Client: A phenylalanine sits in a loop beside several strands on my target, the epsilon subunit of F0F1 ATP synthase from Clostridia. How should a minibinder approach that surface?

The target: MKPLKRRKRSGGEKSMPFEIGLYSPQKKLVKKVNMVVLPGVEGNLGILTGHVPLITAVKPGKIKVVGENFEEYYNIGFGLMEVLPGRTVVITDNFSEEKGQNGA

The starting binder: MEIEEVMDKADRALDQLEDPEDVEQFVKALAGILKVLFGEVLDEEEIEGLVEDLLERRRRRRQ

This is the structural model for those sequences.
């Protein structure tokens, strides 16, 4: 077994973070992240840097947010999402941090 | 972000929903979202009207 000694910069998802914004009537959150997984219309949808532009509904469920040194989960309600270069915006009727990922 | 742009995005998202209960919950969520984004320029009647207009447009597409 031979570990990689150096990351290869091939334009992959790992080398370019993007911004995720979660907005609700009560609060907002913006974080720099590497990946977001959220409940789209037909199931979980994974967003990485370089994902094509997209506008879609999101259904109630759990959103997974992965950054360089963290992995967090939020419960969200119905809403809409727009994916743009370098930025993803989720507007939802509610969201809350799922307890346990930081405390577990 | 402009009201028209948000309504266009919402219309496209709403059109992806098939379950009537999902549609109902989405439009309730949308009313709250519009209040956050545009509550300084829209009152509650105007927001309700925008949501109803989306529902009417969806109904016409599916009839």
């Amino acid at each position: 077994m031979k570990p990689l000694k150096r990351r290869k910069r091939s334009g992959g998802e790992k080398s370019m973070p993007f911004e995720i914004g979660l907005y609700s009537p009560q609060k907002k959150l913006v974080k720099k992240v590497n990946m977001v997984v959220l409940p789209g219309v037909e199931g979980n949808l994974g967003i990485l840097t370089g994902h094509v532009p997209l506008i879609t509904a999101v259904k109630p469920g759990k959103i997974k947010v992965v950054g360089e040194n963290f992995e967090e989960y939020y419960n969200i309600g119905f809403g809409l999402m727009e994916v743009l270069p370098g930025r993803t915006v989720v507007i939802t009727d509610n969201f809350s941090e799922e307890k346990g990922q930081n405390g577990a | 972000m402009e009201i028209e742009e948000v309504m266009d995005k919402a219309d496209r998202a709403l059109d992806q929903l098939e379950d009537p209960e999902d549609v109902e919950q989405f439009v309730k969520a949308l009313a709250g979202i519009l209040k956050v984004l545009f509550g300084e320029v829209l009152d509650e009647e105007e927001i309700e009207g925008l949501v109803e207009d989306l529902l009417e447009r969806r109904r016409r597409r599916r009839q």

Consultant: That is the target's Phe78. All structures and binding changes here are computed, not measured. Mutated residues are always the binder's, and the residues they touch are the target's. The starting design, our first baseline, has no reliable placement.

Client: Then there are no known contacts to lose. What about alanine in place of Arg12 and Gln16, and glycine in place of Ala29?

Consultant: That variant scores below the baseline. It remains unplaced, so contacts offer no explanation.

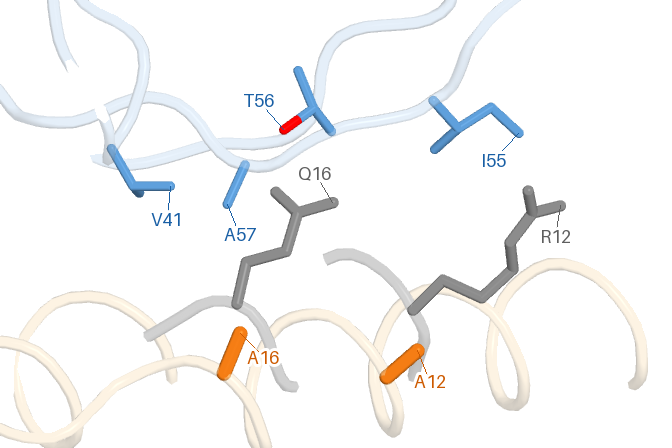
Alanine in place of Arg12 and Gln16 near Val41, Ile55, Thr56 and Ala57, with old side chains gray, new ones orange and target residues blue. Dashes in these pictures mark polar contacts in a single prediction; only those that persist from model to model count as bonds in the text.

Client: And methionine in place of Lys9, leucine in place of Asp22, alanine in place of Gly32 and valine in place of Leu37?

Consultant: The set is predicted to be harmful. Again, no dependable pose shows why.

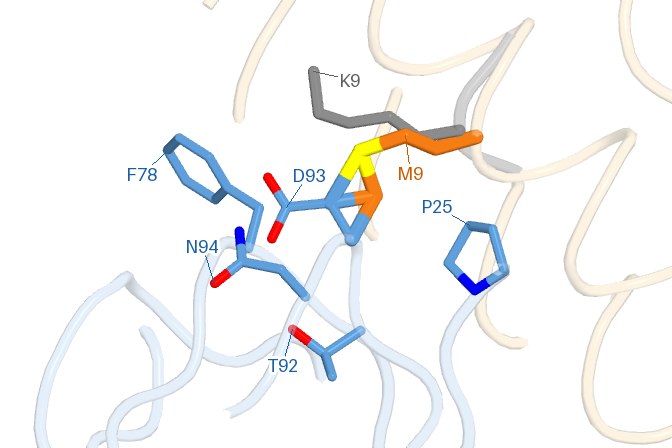
Methionine in place of Lys9, the old binder overlaid on the new pose, with the target's Pro25, Phe78 and Asp93.

Client: What about phenylalanine in place of Val6, valine in place of Gly32 and alanine in place of Gly39?

Consultant: This scores far above the baseline and replaces it. A defined pose emerges: Phe6, on the first helix, rests against the target's Leu80 and Ile91, while Val32, on the second, meets Asp93. Ala39, in a loop, makes no lasting contact. The ring probably covers hydrophobic strand surface, and valine may stiffen the helix relative to glycine, but the credit is shared.

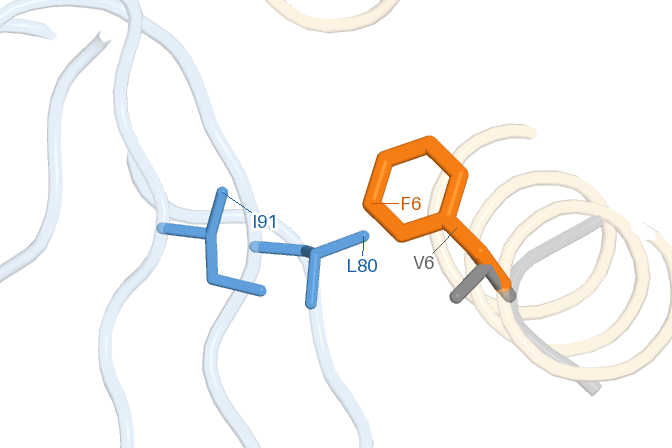
Phenylalanine in place of Val6, beside the target's Leu80 and Ile91.

Client: On the second helix, Asp22 forms a salt bridge with Lys59 and touches Phe78, while Phe26 covers Ala57, Phe78 and Gly79. Suppose I put asparagine in place of Asp22 and alanine in place of Phe26?

Consultant: That is predicted to destabilize the complex greatly. The pose becomes uncertain, plausibly because a charge pair and a large hydrophobic contact vanish together.

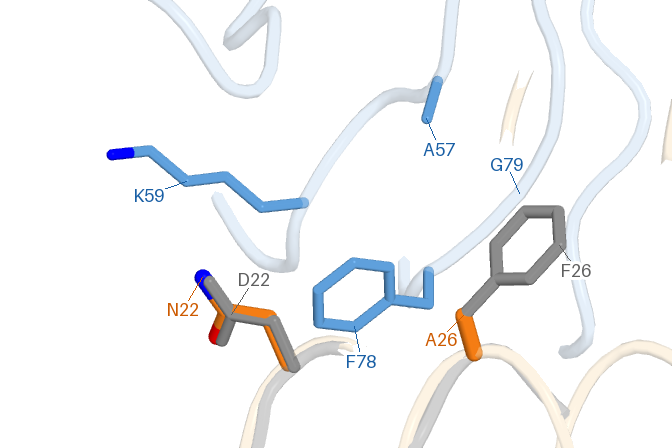
Asparagine in place of Asp22 and alanine in place of Phe26, near the target's Ala57, Lys59, Phe78 and Gly79.

Client: Consider lysine in place of Arg12, glycine in place of Ala13, arginine in place of Gln25 and isoleucine in place of Ala29. Arg12 touches Ile55, Ala13 touches Thr56 and Ala57, and the other two meet Phe78, with Ala29 also reaching Asp93.

Consultant: The variant scores far below the baseline, with no trustworthy placement. Glycine may loosen the first helix, and isoleucine may crowd the target's Phe78.

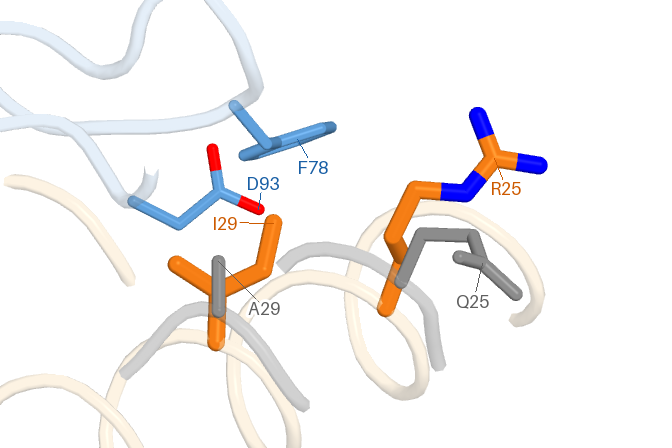
Isoleucine in place of Ala29 and arginine in place of Gln25, by the target's Phe78 and Asp93.

Client: What about glycine in place of Arg12, serine in place of Gln25 and threonine in place of Val36, which leans on the target's Pro25?

Consultant: They are predicted to be very harmful. Ser25 and Thr36 keep their partners, but Gly12 loses Ile55. That loss, and glycine's flexibility in a helix, may contribute.

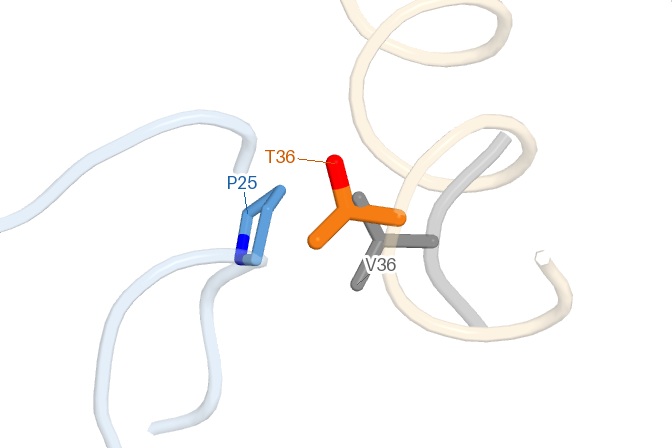
Threonine in place of Val36, beside the target's Pro25.

Client: Ala10 only grazes Leu80. How about leucine in place of Ala10, glutamine in place of Arg12, serine in place of Ala13 and methionine in place of Phe26?

Consultant: This one falls far below the baseline. Leu10 gains firmer contact with Leu80, but Gln12 hardly reaches Ile55, Ser13 loses Thr56 and Met26 loses Ala57. The losses apparently outweigh the gain.

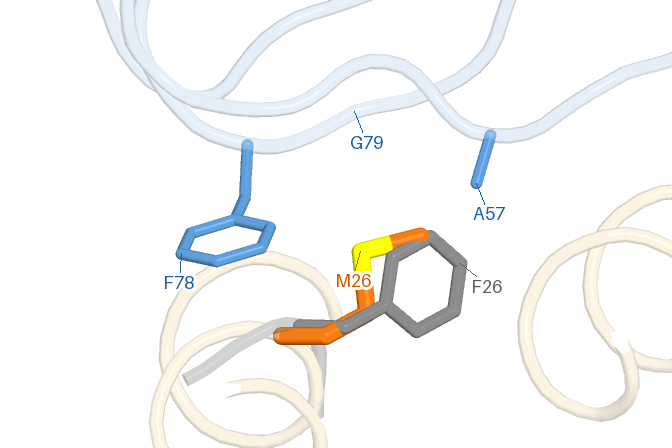
Methionine in place of Phe26, with the target's Ala57, Phe78 and Gly79.

Client: Ile33, on the second helix, lies against Ile91, Thr92 and Asp93. What of glutamine in place of Ile33, tryptophan in place of Arg12 and methionine in place of Ala13?

Consultant: Severe destabilization is predicted, and the pose is unresolved. A polar amide probably suits Ile91 poorly, and the bulkier first helix may not fit.

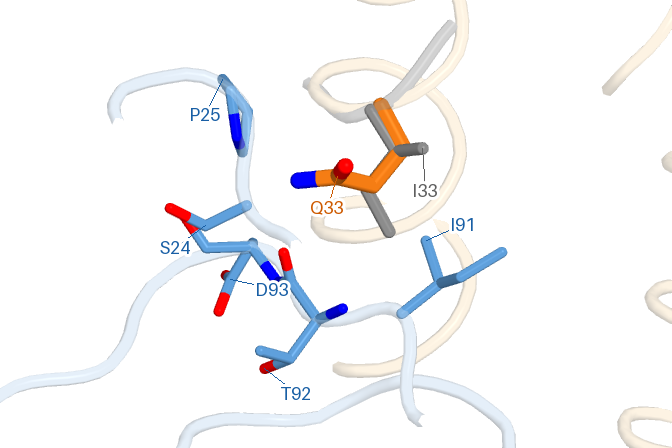
Glutamine in place of Ile33, overlaid on the earlier pose, near the target's Ile91, Thr92 and Asp93.

Client: Leu17, in a loop, touches Val41 and Ala57. Suppose glutamine goes in place of Leu17, glycine in place of Ala13, glutamate in place of Asp22 and methionine in place of Phe26?

Consultant: That scores far below the baseline and has no clear placement. Thinning the hydrophobic cover around the target's Ala57 from several sides is a plausible cause.

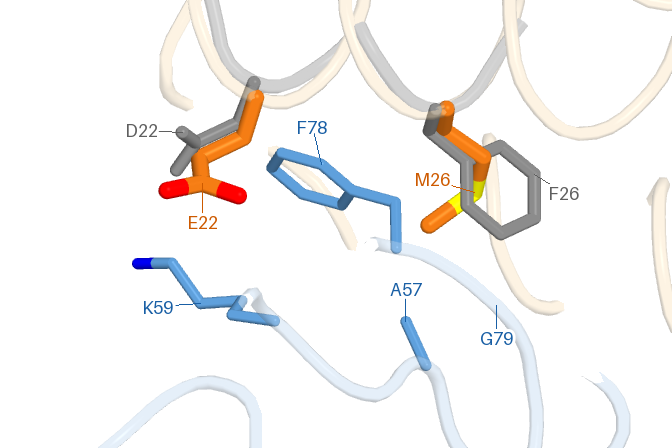
Methionine in place of Phe26 and glutamate in place of Asp22, overlaid on the earlier pose, near the target's Lys59 and Phe78.

Client: And proline in place of Arg12, Ile55's neighbor, with isoleucine in place of Val36, next to Pro25?

Consultant: The pair is predicted to be very harmful. Ile36 keeps Pro25, and the binder's Met1 and Lys9 gain contacts with Ile91 and Leu80, but Pro12 only brushes Ile55. Proline cannot donate a backbone hydrogen bond and probably distorts the helix.

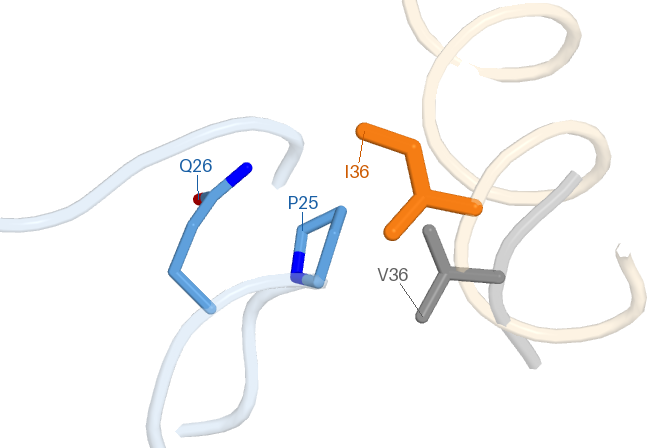
Isoleucine in place of Val36, near the target's Pro25 and Gln26.

Client: Neither Leu37, on the second helix, nor Gly49, on the third, holds a steady contact. What about phenylalanine in place of Leu37 and arginine in place of Gly49?

Consultant: This is predicted to be helpful and becomes the baseline. Phe37 reaches the target's Tyr23, Ser24, Pro25 and Ile91, while Arg49 stays clear of the interface. The larger ring likely fills space that leucine leaves open, though arginine could also steady its helix.

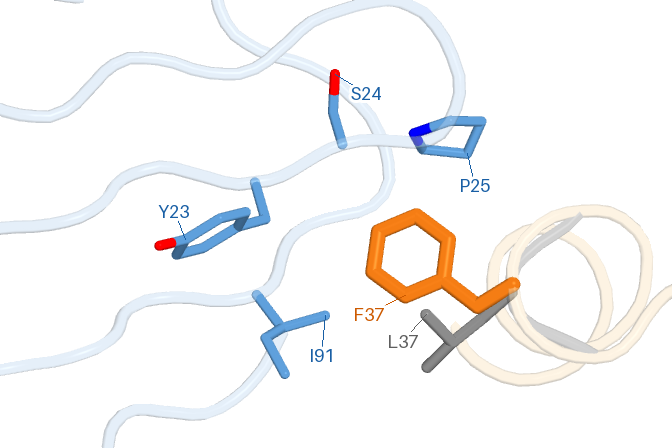
Phenylalanine in place of Leu37, among the target's Tyr23, Ser24, Pro25 and Ile91.

Client: Take arginine in place of Gln25 and Leu55, alanine in place of Val32 and aspartate in place of Glu46. Gln25 touches Phe78 and Val32 touches Asp93; the other two, on the third helix, have no steady partner.

Consultant: It scores below the baseline. Arg25 keeps Phe78 and Ile33 gains Pro25, but Ala32 leaves Asp93 and just skims Pro25. The smaller side chain may be the cost, or the third-helix mutations, still without partners, may disturb the fold.

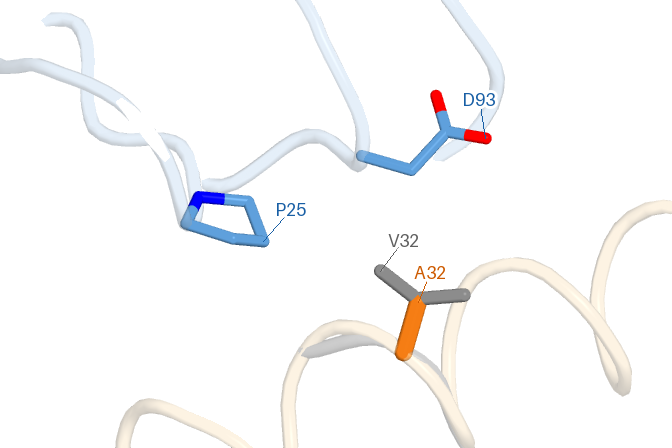
Alanine in place of Val32, with the target's Pro25 and Asp93.

Client: What about arginine in place of Gln25 and Glu4, glycine in place of Val36 and alanine in place of Arg61? Gln25 meets Phe78 and Val36 meets Pro25, while the others lack steady contacts.

Consultant: The set is predicted to stabilize the complex, and all four carry into the new baseline. Arg25 stays on Phe78, which the binder's Leu17 now also touches. Gly36 scarcely meets Pro25, and Arg4 and Ala61 remain unengaged. The binder may settle closer around Phe78, but Arg25 also appears in poorer variants, so it earns no separate credit.

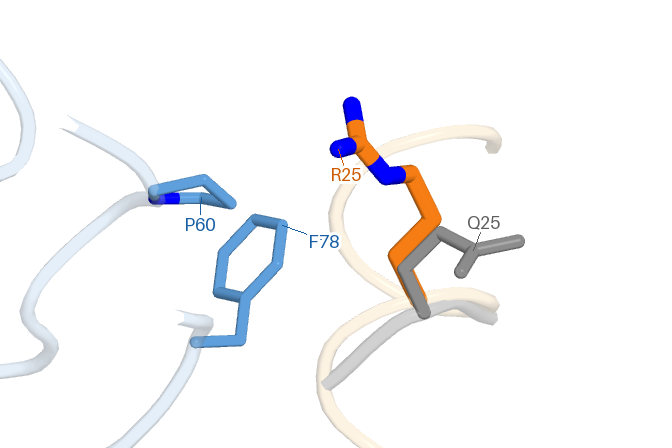
Arginine in place of Gln25, near the target's Pro60 and Phe78.

Client: Now tyrosine in place of Arg12, glutamate in place of Asp22 and leucine in place of Ala29? The originals meet Ile55, Lys59 and Phe78, and Phe78 and Asp93, respectively.

Consultant: The result lies far below the baseline. Tyr12 keeps Ile55, Glu22 keeps the salt bridge, and Leu29 adds Gly79 and Thr92. However, Phe26 loses Gly79 and Ile33 loses Asp93, suggesting that leucine wedges its neighbors away.

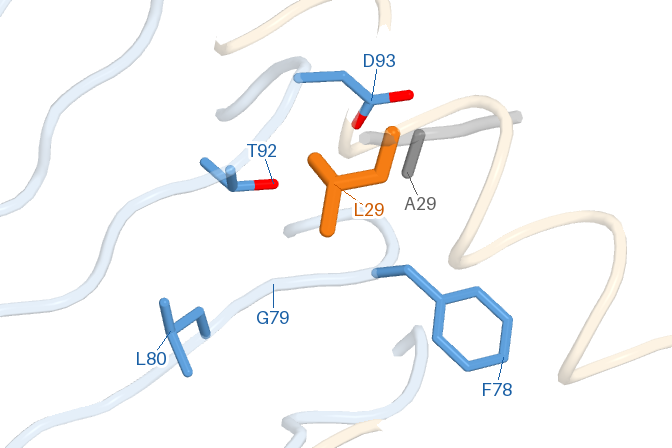
Leucine in place of Ala29, among the target's Phe78, Gly79, Thr92 and Asp93.

Client: And tryptophan in place of Asp22, Lys59's partner, with methionine in place of Arg25, on Phe78?

Consultant: That is predicted to be strongly harmful. Both still touch Phe78, and Trp22 lies against Lys59, but the salt bridge is gone and Leu17 loses Phe78. Here, bulk seems a poor substitute for charge.

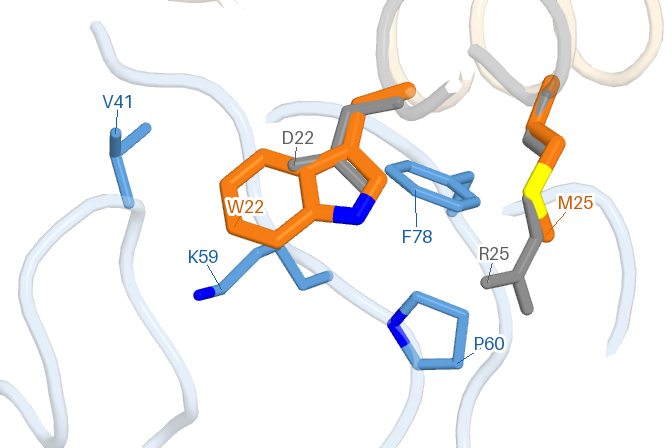
Tryptophan in place of Asp22 and methionine in place of Arg25, near the target's Lys59 and Phe78.

Client: What about glutamate in place of Arg25 and tryptophan in place of Phe26? Both touch Phe78, and Phe26 also covers Gly79.

Consultant: They are predicted to be harmless, scoring about level, so the baseline stays. Those contacts persist, and Trp26 adds a hydrogen bond to Gly79's backbone. Meanwhile, the binder's Gln16 loses hydrogen bonds to Ile55's backbone and Thr56, and Leu17 loses Phe78. Gains and losses may cancel.

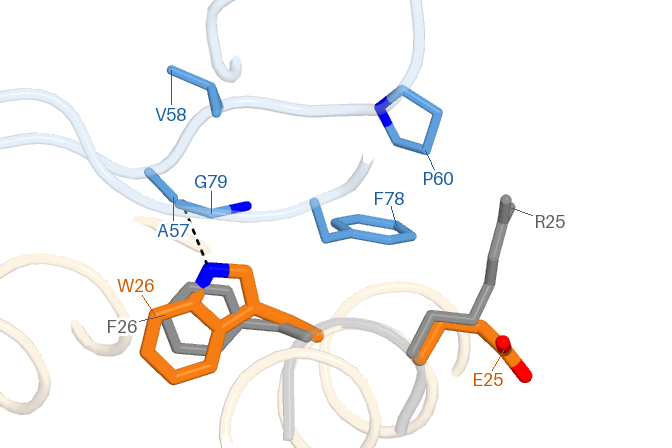
Glutamate in place of Arg25 and tryptophan in place of Phe26, near the target's Ala57, Phe78 and Gly79.

Client: Gln16 hydrogen-bonds to Thr56 and the backbone of Ile55 and Ala57, Ala13 touches Ala57, and Phe37 sits by Tyr23 and Ile91. How about leucine in place of Ala13 and glutamate in place of Gln16 and Phe37?

Consultant: The prediction is heavy destabilization, with no reliable pose. Glutamate lacks glutamine's hydrogen-bond donor, and at position 37 it would bring charge to a largely hydrophobic patch. Leucine may also crowd Ala57.

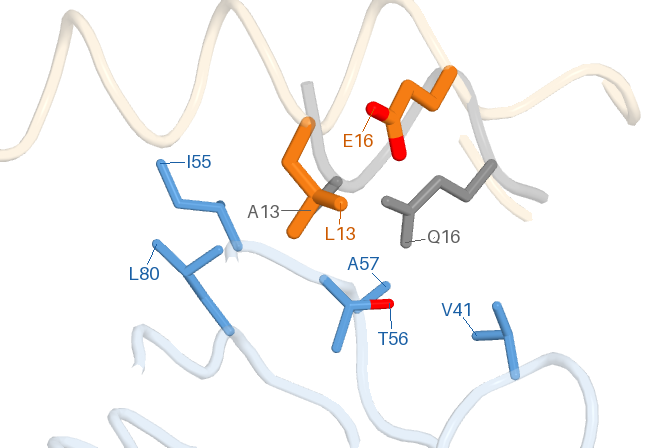
Leucine in place of Ala13 and glutamate in place of Gln16, near the target's Ile55, Thr56 and Ala57.

Client: Suppose tryptophan goes in place of Ala13, tyrosine in place of Leu17 and Asp22, and isoleucine in place of Phe26? Together the originals cover Val41, Ala57, Lys59, Phe78 and Gly79.

Consultant: That scores far below the baseline and cannot be placed with confidence. The new rings probably overfill the interface, while the salt bridge and Phe26's flat face are given up.

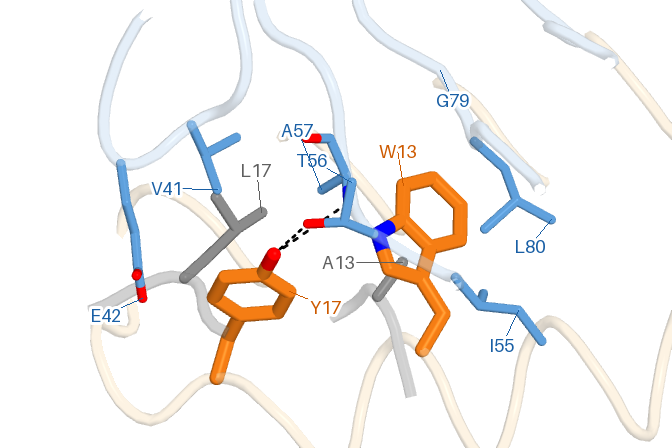
Tryptophan in place of Ala13 and tyrosine in place of Leu17, near the target's Val41, Thr56 and Ala57.

Client: Lys9, on the first helix, touches Ile55 and forms a salt bridge with Glu82. What about leucine in place of Lys9 and histidine in place of Ala29, beside Phe78 and Asp93?

Consultant: These are predicted to be very harmful, leaving the placement uncertain. Leucine cannot pair with Glu82, and histidine may be too large for alanine's niche.

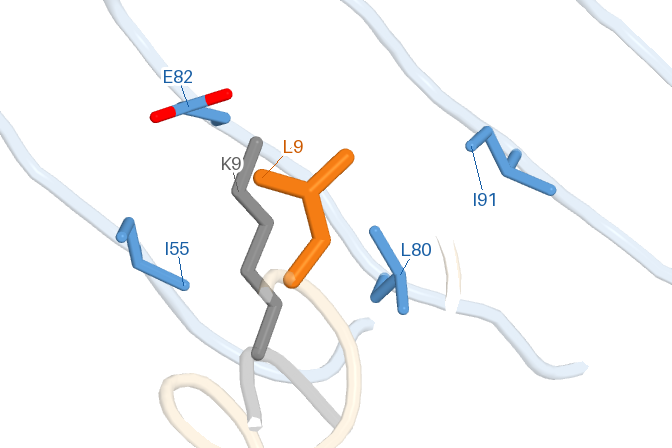
Leucine in place of Lys9, near the target's Ile55, Leu80, Glu82 and Ile91.

Client: Which design comes out best?

Consultant: The current baseline, which has a confidently modelled interface and scores far above the start. It carries Arg4, Phe6, Arg25, Val32, Gly36, Phe37, Ala39, Arg49 and Ala61.

Its sequence: MEIREFMDKADRALDQLEDPEDVERFVKALAVILKGFFAEVLDEEEIERLVEDLLERRRRARQ

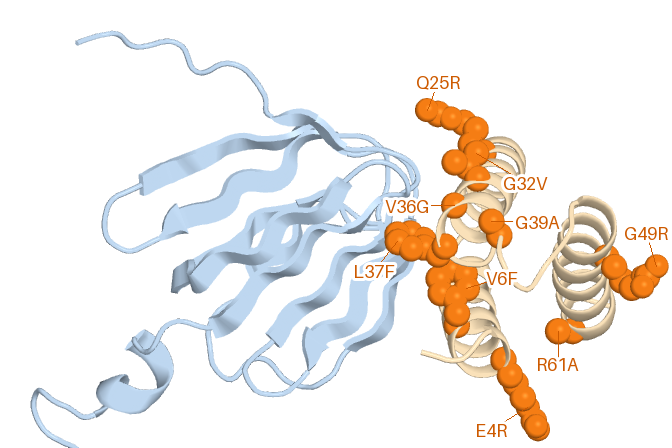
The whole final complex, target pale blue and binder pale orange, with side chains that differ from the start as orange spheres.

Client: So what does this target want?

Consultant: The predictions favor hydrophobic cover from two helices: the binder's Phe6 on Leu80 and Ile91, Ile33 on Ile91, and Phe37 by Tyr23 and Pro25, with Val32 against Asp93. Around the target's Phe78, they favor Leu17 and an aromatic at binder position 26, while position 25 is more permissive. Polar partners complete the fit: Lys9 with Glu82, Asp22 with Lys59, Gln16 along the Ile55 to Ala57 strand, and Arg12 lying over Ile55.

They favor keeping alanine at binder positions 13 and 29, so avoid bulk there. Also avoid glycine or proline in the first helix, polar replacements at 17, 33 and 37, and loss of the salt bridges. Since every variant combines mutations, each preference remains an inference.